# Mutating a nanobody against an Oxalobacteraceae GTPase

The target is a GTPase from Oxalobacteraceae, possibly a single domain of it.

Target sequence: MNAPTPTTLVLGADIAAREAAIAARLPRDVPTAIILEGIPTGGSPLDEAMPSLHVARIAPACLCCTGNLTLRVTLNRLLRQRPQRLFISLANAEHLERLRAFLAAPPYDALLVLTQDLHA

Starting nanobody: QVQLQESGGGLVQAGGSLRLSCATSTHLEGFDVVAWFRQAPGKEREFVAVLFLDTDYTDYANSVKNRFTISRDNAKNTVYLQMNSLKPEDTAVYYCAALEYSSGRQFTVRFENWGQGTQVTVSS

Predicted structure:
């Protein structure tokens, strides 16, 4: 049985700042998964290909309108890759407590452990 | 272009059962995920069930757990939703949606292909 994946929520209004904060903290040679809400207007440091990095982008409207389906799909797809680190970047903190409750419920409560939030 | 067609809806008494079908225009192995949603009058569309086609992992909304079962038949390119112990609160238009397989290290999850829906009406 694998240890739960350390999971960091990355918060802030500026999409480029959130993505830069994640990029600065990417572990080397550690399988890492990232969920990004939004698409920046310029390039992103997370667009660089790395063998151990998986990145999913989610349109902002999908989180609010579909009862977390997009997040369920994205998270389950990424977790099949058995990452040892997970970052979730959120544009809108309004739903943060619902997201925490979702991640703390089965099956994710056995798969993930939330770490200190990162405020970009 | 992938096409999805729902069928199997209808009128049923509370406590009854229905099986919905989502027929796809391509082999199921070409999809990562197939999911069911529903929308009741005056409400937002809500998640019901999801099937991950590579592992057969399933997940359900809390409101339907232990009453609904999602499954598939690869030979018929069809995903099913078996709905048991139906309640009036299950009355809605039911939609299926699919996500095509992606093997890349970077991807976007967006359900763009939806059927027209099939009406389920549960009378008391």
């Amino acid at each position: 049985m694998n240890a739960p994946t350390p999971t960091t929520l990355v918060l802030g209004a500026d999409i480029a700042a959130r993505e830069a904060a994640i990029a600065a903290r990417l572990p080397r040679d550690v399988p890492t998964a990232i969920i990004l809400e939004g698409i920046p207007t310029g390039g992103s440091p997370l667009d660089e290909a790395m063998p151990s990095l998986h990145v999913a982008r989610i349109a902002p409207a999908c989180l609010c309108c579909t009862g977390n389906l997009t997040l369920r799909v994205t998270l389950n797809r990424l977790l099949r890759q058995r990452p040892q680190r997970l970052f979730i970047s959120l544009a809108n903190a309004e739903h943060l407590e619902r997201l925490r409750a979702f991640l703390a419920a089965p099956p994710y409560d056995a798969l993930l452990v939330l770490t200190q939030d990162l405020h970009a | 272009q992938v096409q999805l067609q729902e069928s199997g809806g209808g009128l049923v008494q509370a406590g009854g059962s229905l099986r919905l079908s989502c027929a796809t225009s391509t082999h199921l192995e070409g999809f990562d995920v197939v999911a069911w949603f529903r929308q009741a009058p005056g409400k937002e569309r809500e998640f019901v069930a999801v099937l991950f086609l590579d592992t057969d992992y399933t997940d359900y909304a809390n409101s339907v757990k232990n009453r609904f079962t999602i499954s598939r038949d690869n030979a018929k390119n069809t995903v099913y939703l078996q709905m048991n112990s139906l309640k009036p609160e299950d009355t809605a238009v039911y939609y299926c949606a699919a996500l095509e397989y992606s093997s890349g290290r970077q991807f976007t999850v967006r359900f763009e292909n939806w059927g027209q829906g099939t009406q389920v009406t549960v009378s008391s």

All structures and binding changes here come from a computer model that evaluates predicted interfaces, not from measurements.

## Round 1: V33A

Each round mutates the template, the best nanobody so far, with residues numbered sequentially along each chain. V33 in CDR1 rests against V73 on a target helix. What happens when it shrinks to alanine?

Prediction: Affinity is expected to fall, so the starting design remains the template. The model cannot place the mutant reliably, but alanine may be too short to keep this hydrophobic contact.

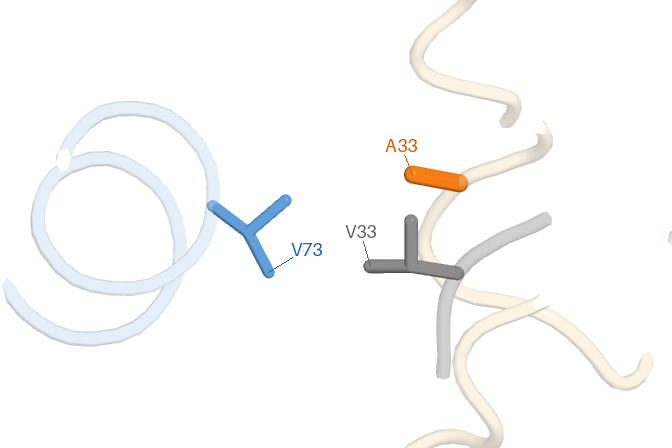
V33A beside target V73, with the old side chain in gray, the new one in orange and the target in blue. Throughout, dashed lines are the polar contacts of just the one model drawn; the text counts only contacts that most of the models share.

## Round 2: D32G+G104N

D32 in CDR1 forms salt bridges with target R77 and R80, while G104 in CDR3 grazes target H54. How do glycine at 32 and asparagine at 104 fare?

Prediction: Modelled binding is weaker. N104 gains a backbone hydrogen bond to target R77, but G32 makes no lasting contact. Losing the charge pairing is a plausible cause, though the mutations are not tested separately.

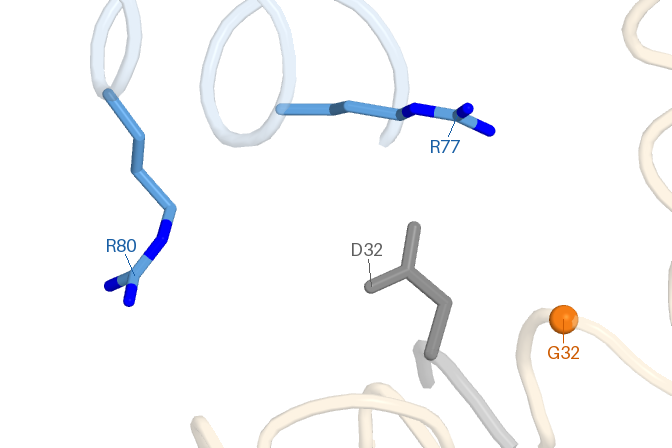
D32G with target R77 and R80.

## Round 3: R105M+T108K

In CDR3, R105 lies against target P51 and H54 and pairs its backbone with target V55, while T108 brushes target R57. What follows from methionine at 105 and lysine at 108?

Prediction: Computed affinity falls sharply. No trustworthy pose emerges, so contacts cannot explain the drop. Lysine might be repelled by target R57, or methionine might unsettle the backbone pairing.

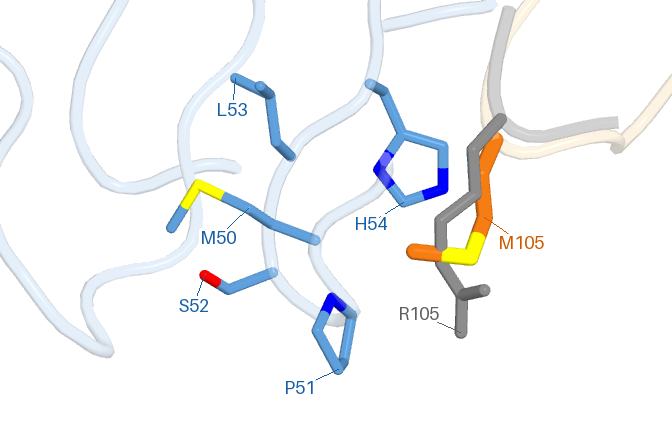
R105M with target M50 through H54.

## Round 4: D54Q+F107Y

D54 in CDR2 forms a salt bridge with target R80. F107 in CDR3 bonds backbone to backbone with target strand residues V55 and R57, and touches target A56, R77 and L78. What if 54 loses its charge and 107 gains a hydroxyl?

Prediction: Expected affinity is about the same, and the template stays. The salt bridge and the L78 contact disappear, while binder V109 gains a backbone hydrogen bond with target A59. Gains and losses may cancel.

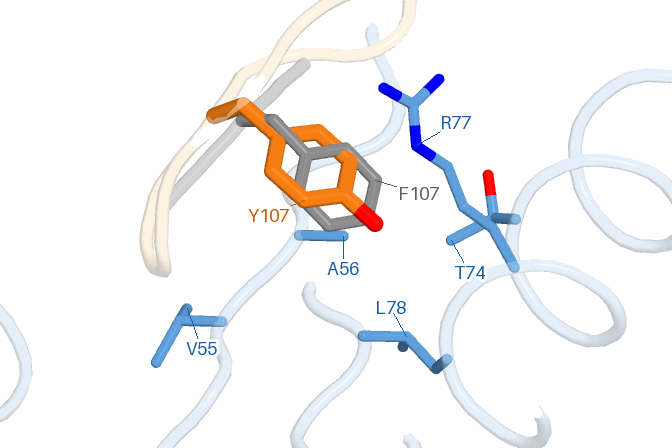
F107Y with target V55, A56, T74, R77 and L78.

## Round 5: D32E+Y57D

Binder D32 pairs with target R77 and R80, and Y57 in CDR2 only skims target N76 and P107. What do a longer acid at 32 and a new acid at 57 do?

Prediction: The pair is expected to enhance affinity, and both mutations enter the template. E32 keeps the same salt bridges and D57 has no stable partner, so the contacts do not explain the gain. Glutamate's reach may help, as may extra negative charge near an arginine-rich helix.

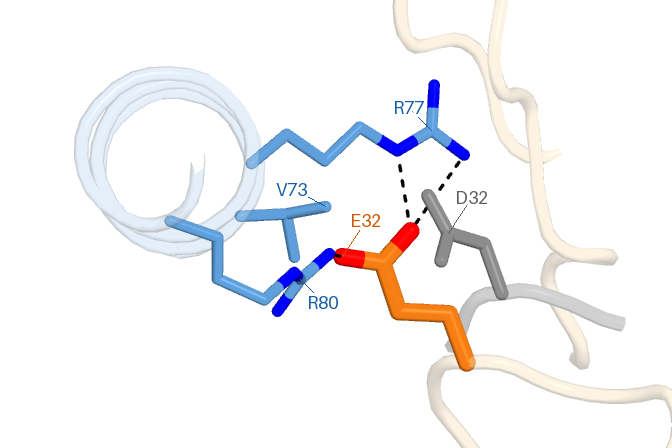
D32E with target V73, R77 and R80.

## Round 6: E32D+D54S

The template's E32 bridges to target R77 and R80, and its D54 also pairs with R80. What if 32 returns to aspartate and 54 becomes serine?

Prediction: Modelled affinity falls. D32 retains its salt bridges, but S54 hardly reaches target R80. A shorter acid and a lost charge may together suit the arginines less well.

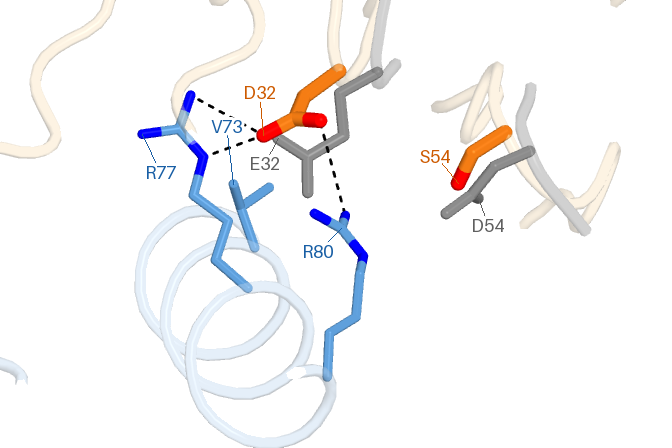
E32D+D54S with target V73, R77 and R80.

## Round 7: L99Q+S102R

In CDR3, L99 sits against target V73, and S102 lightly touches target R77. How does binding respond to glutamine at 99 and arginine at 102?

Prediction: These mutations are expected to reduce affinity. Q99 only grazes target T70 and V73. R102 gains a backbone hydrogen bond to target R77 as binder E100 loses its own. Poorer hydrophobic packing or repulsion between arginines could be responsible.

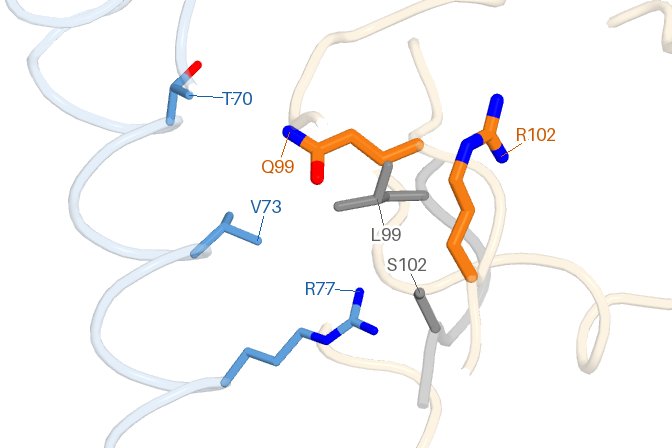
L99Q+S102R with target T70, V73 and R77.

## Round 8: E32R+D54S

Binder E32 pairs with target R77 and shares target R80 with binder D54. What happens with arginine at 32 and serine at 54?

Prediction: Computed binding is much weaker. Neither new residue holds a contact with the target. Round 6 has the same serine with an acid at 32 and loses less, which suggests that a positive charge facing these arginines is especially costly.

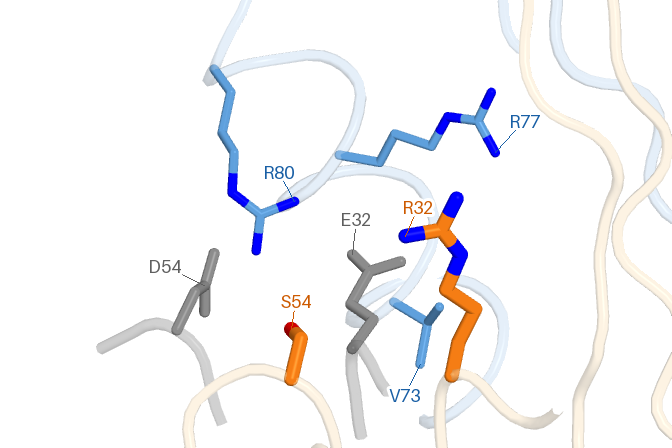
E32R+D54S with target V73, R77 and R80.

## Round 9: A35S+L99F

A35 in CDR1 just reaches target L69, and binder L99 leans on target V73. What comes of a hydroxyl at 35 and an aromatic ring at 99?

Prediction: A large fall in affinity is expected. Both positions keep their partners, but binder F47 loses target L69 and binder V109 loses target V73. The ring may crowd its neighbours, or serine may sit poorly in hydrophobic surroundings.

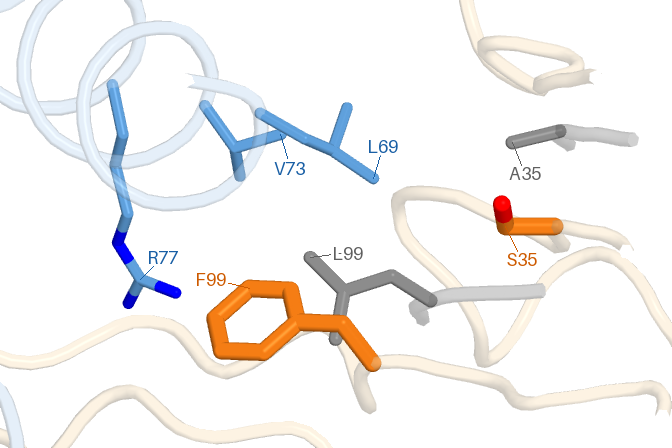
A35S+L99F with target L69, V73 and R77.

## Round 10: Q106H

Q106 in CDR3 hydrogen-bonds to the backbone of target L46 and D47 and rests on target V55. What does histidine do here?

Prediction: Modelled affinity is essentially unchanged, and the template keeps glutamine. H106 holds on to L46 and V55 but loses the bond to D47. As another hydrogen-bond donor, it probably does much the same job.

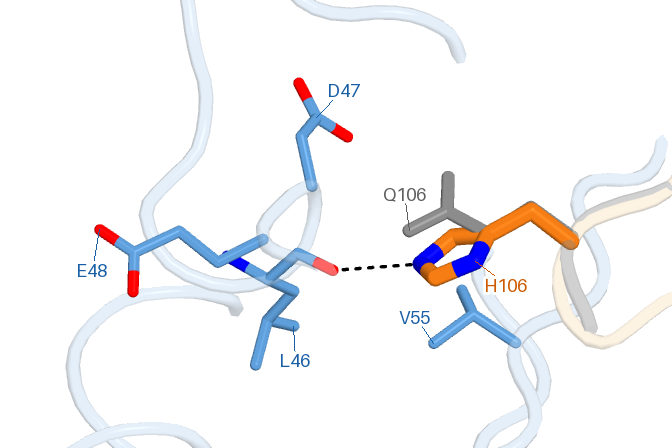
Q106H with target L46, D47, E48 and V55.

## Round 11: T108A

Binder T108 makes only glancing contact with target R57. What is the effect of trimming it to alanine?

Prediction: Binding is predicted to be weaker. A108 still brushes R57, and now target R77 too, so contacts offer little explanation. Threonine favors an extended backbone and may help shape this stretch of CDR3.

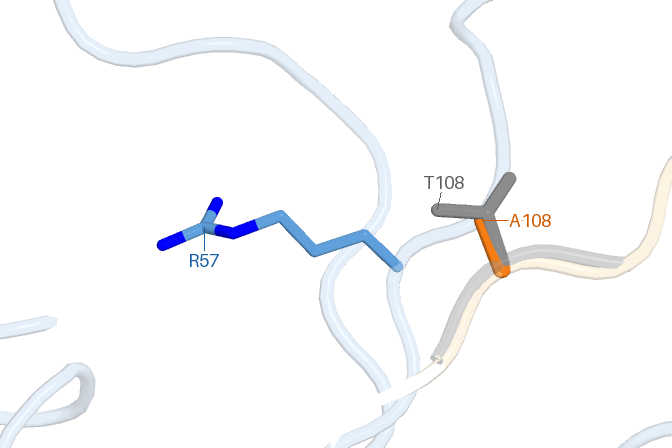
T108A with target R57.

## Round 12: E32Q+Y101F

Binder E32 forms salt bridges with target R77 and R80, both of which Y101 in CDR3 skims. What if 32 loses its charge and 101 its hydroxyl?

Prediction: Expected affinity falls. Q32 offers target R77 a hydrogen bond in place of the salt bridges, and F101 has no persistent contact. This fits a preference for an acid at 32, although Y101F may contribute.

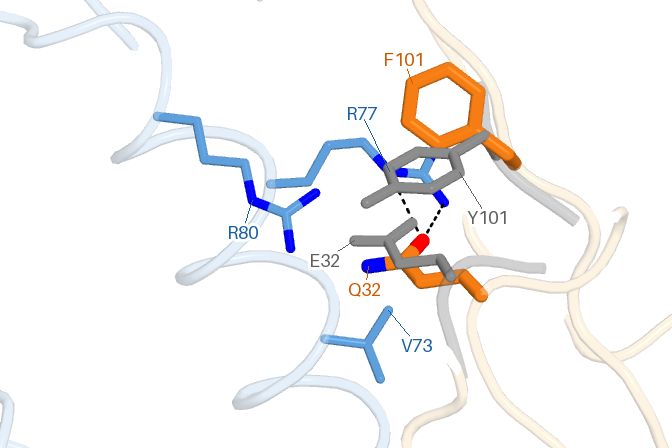
E32Q+Y101F with target V73, R77 and R80.

## Round 13: F52H+T108I

F52 in CDR2 covers target R72 and V73, while binder T108 grazes target R57. How do histidine at 52 and isoleucine at 108 compare?

Prediction: Together they are expected to reduce affinity. H52 scarcely meets V73, and I108 makes only faint contact with target I39, R57 and A59. The smaller, more polar ring probably covers the helix less well, but the loss of T108 could also matter.

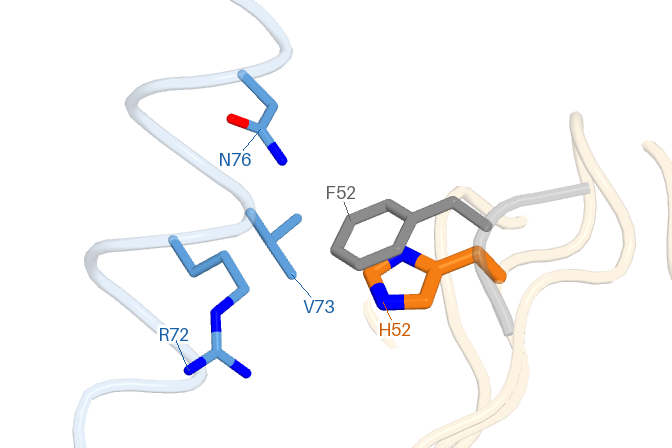
F52H with target R72, V73 and N76.

## Round 14: F107A

Binder F107 pairs its backbone with target V55 and R57 and sets its ring among target A56, T74, R77 and L78. What happens when the ring is removed?

Prediction: Computed affinity rises, and F107A joins the template. A107 gives up the packing but keeps the backbone bonds. Binder E32, F37 and L99 gain contacts with target V73, T66 and T70, respectively, although E32 loses its bridge to target R80. A small side chain may let the nanobody settle more comfortably against the helix.

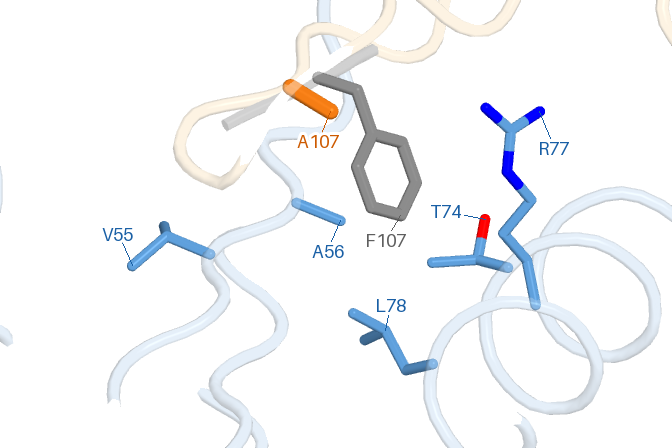
F107A with target V55, A56, T74, R77 and L78.

## Round 15: R105Q+A107Y

Binder R105 lies against target P51 and H54, and both it and binder A107 bond to the target strand's backbone. What do glutamine at 105 and tyrosine at 107 bring?

Prediction: Modelled binding is far weaker. Yet Q105 adds hydrogen bonds to the backbone of target M50, P51 and L53, and Y107 meets target A56 and R77. Binder L99, Y101 and V109 lose target T70, T74 and I58, respectively. Bulk at 107 may undo the previous gain, and replacing R105 may add to the cost.

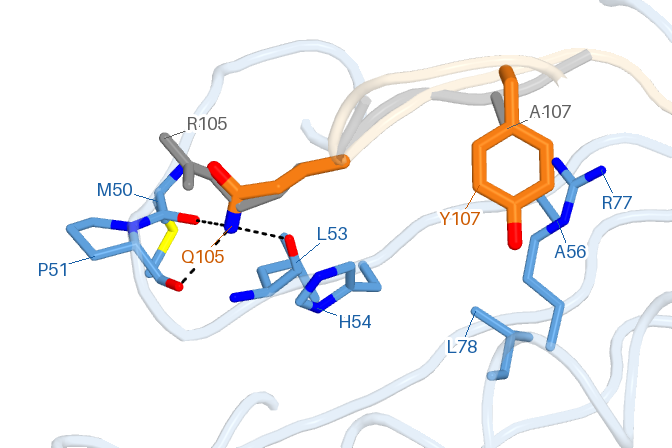
R105Q+A107Y with target P51, H54, A56, R77 and their neighbours.

## Round 16: T55Y

T55 in CDR2 has no consistent contact with the target. What does a large aromatic side chain do there?

Prediction: It is expected to reduce affinity greatly, and the template stays. Y55 reaches target N76, P107 and L111, but the pose shifts, parting binder F37 from target T66 and binder V50 from target L69. The new contacts seem to come at the expense of the existing fit.

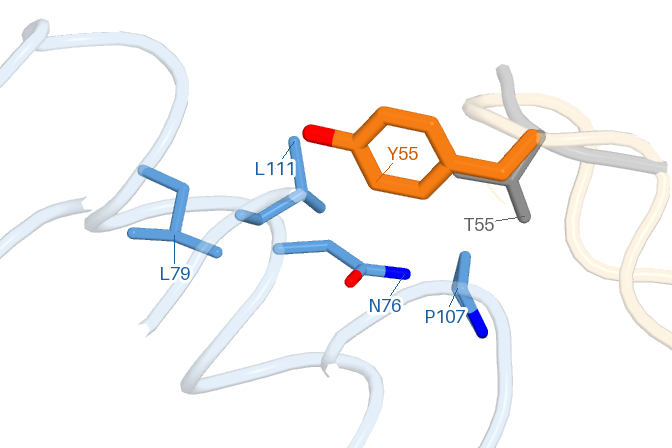
T55Y with target N76, L79, P107 and L111, the old binder overlaid on the new pose.

## What this target wants

The best design overall carries D32E+Y57D+F107A. Its predicted binding is far stronger than that of the starting nanobody, with moderate confidence in the modelled interface.

Final nanobody: QVQLQESGGGLVQAGGSLRLSCATSTHLEGFEVVAWFRQAPGKEREFVAVLFLDTDDTDYANSVKNRFTISRDNAKNTVYLQMNSLKPEDTAVYYCAALEYSSGRQATVRFENWGQGTQVTVSS

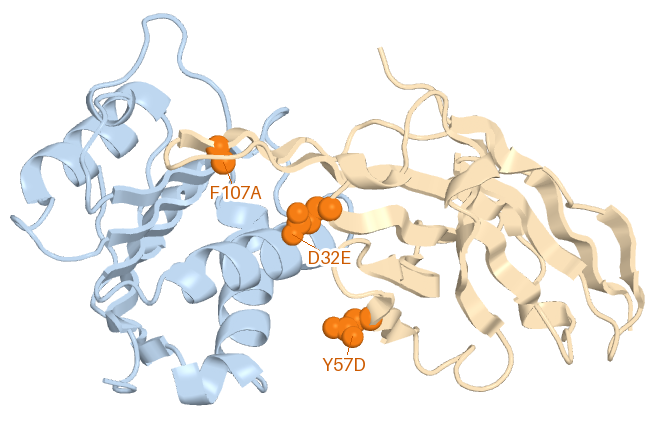
The final complex, with the target in pale blue, the binder in pale orange and the mutated side chains as orange spheres.

The predictions favor a CDR3 that pairs its backbone at 105, 107 and 109 with target V55, R57 and A59. Along it, they prefer alanine to a ring at 107, keep threonine at 108 and accept glutamine or histidine at 106. R105 seems worth keeping, though it is never replaced alone.

Against the target helix, they favor an acid at binder position 32 facing target R77, with binder D59 pairing with target R72. Hydrophobic binder residues V33, F52 and L99 surround target V73, while binder F37, V50 and F111, untested here, cover target L69.

The predictions argue against a neutral or positive residue at 32, smaller or more polar residues around target V73, and tyrosine at 55. They also show that extra contacts need not mean higher predicted affinity.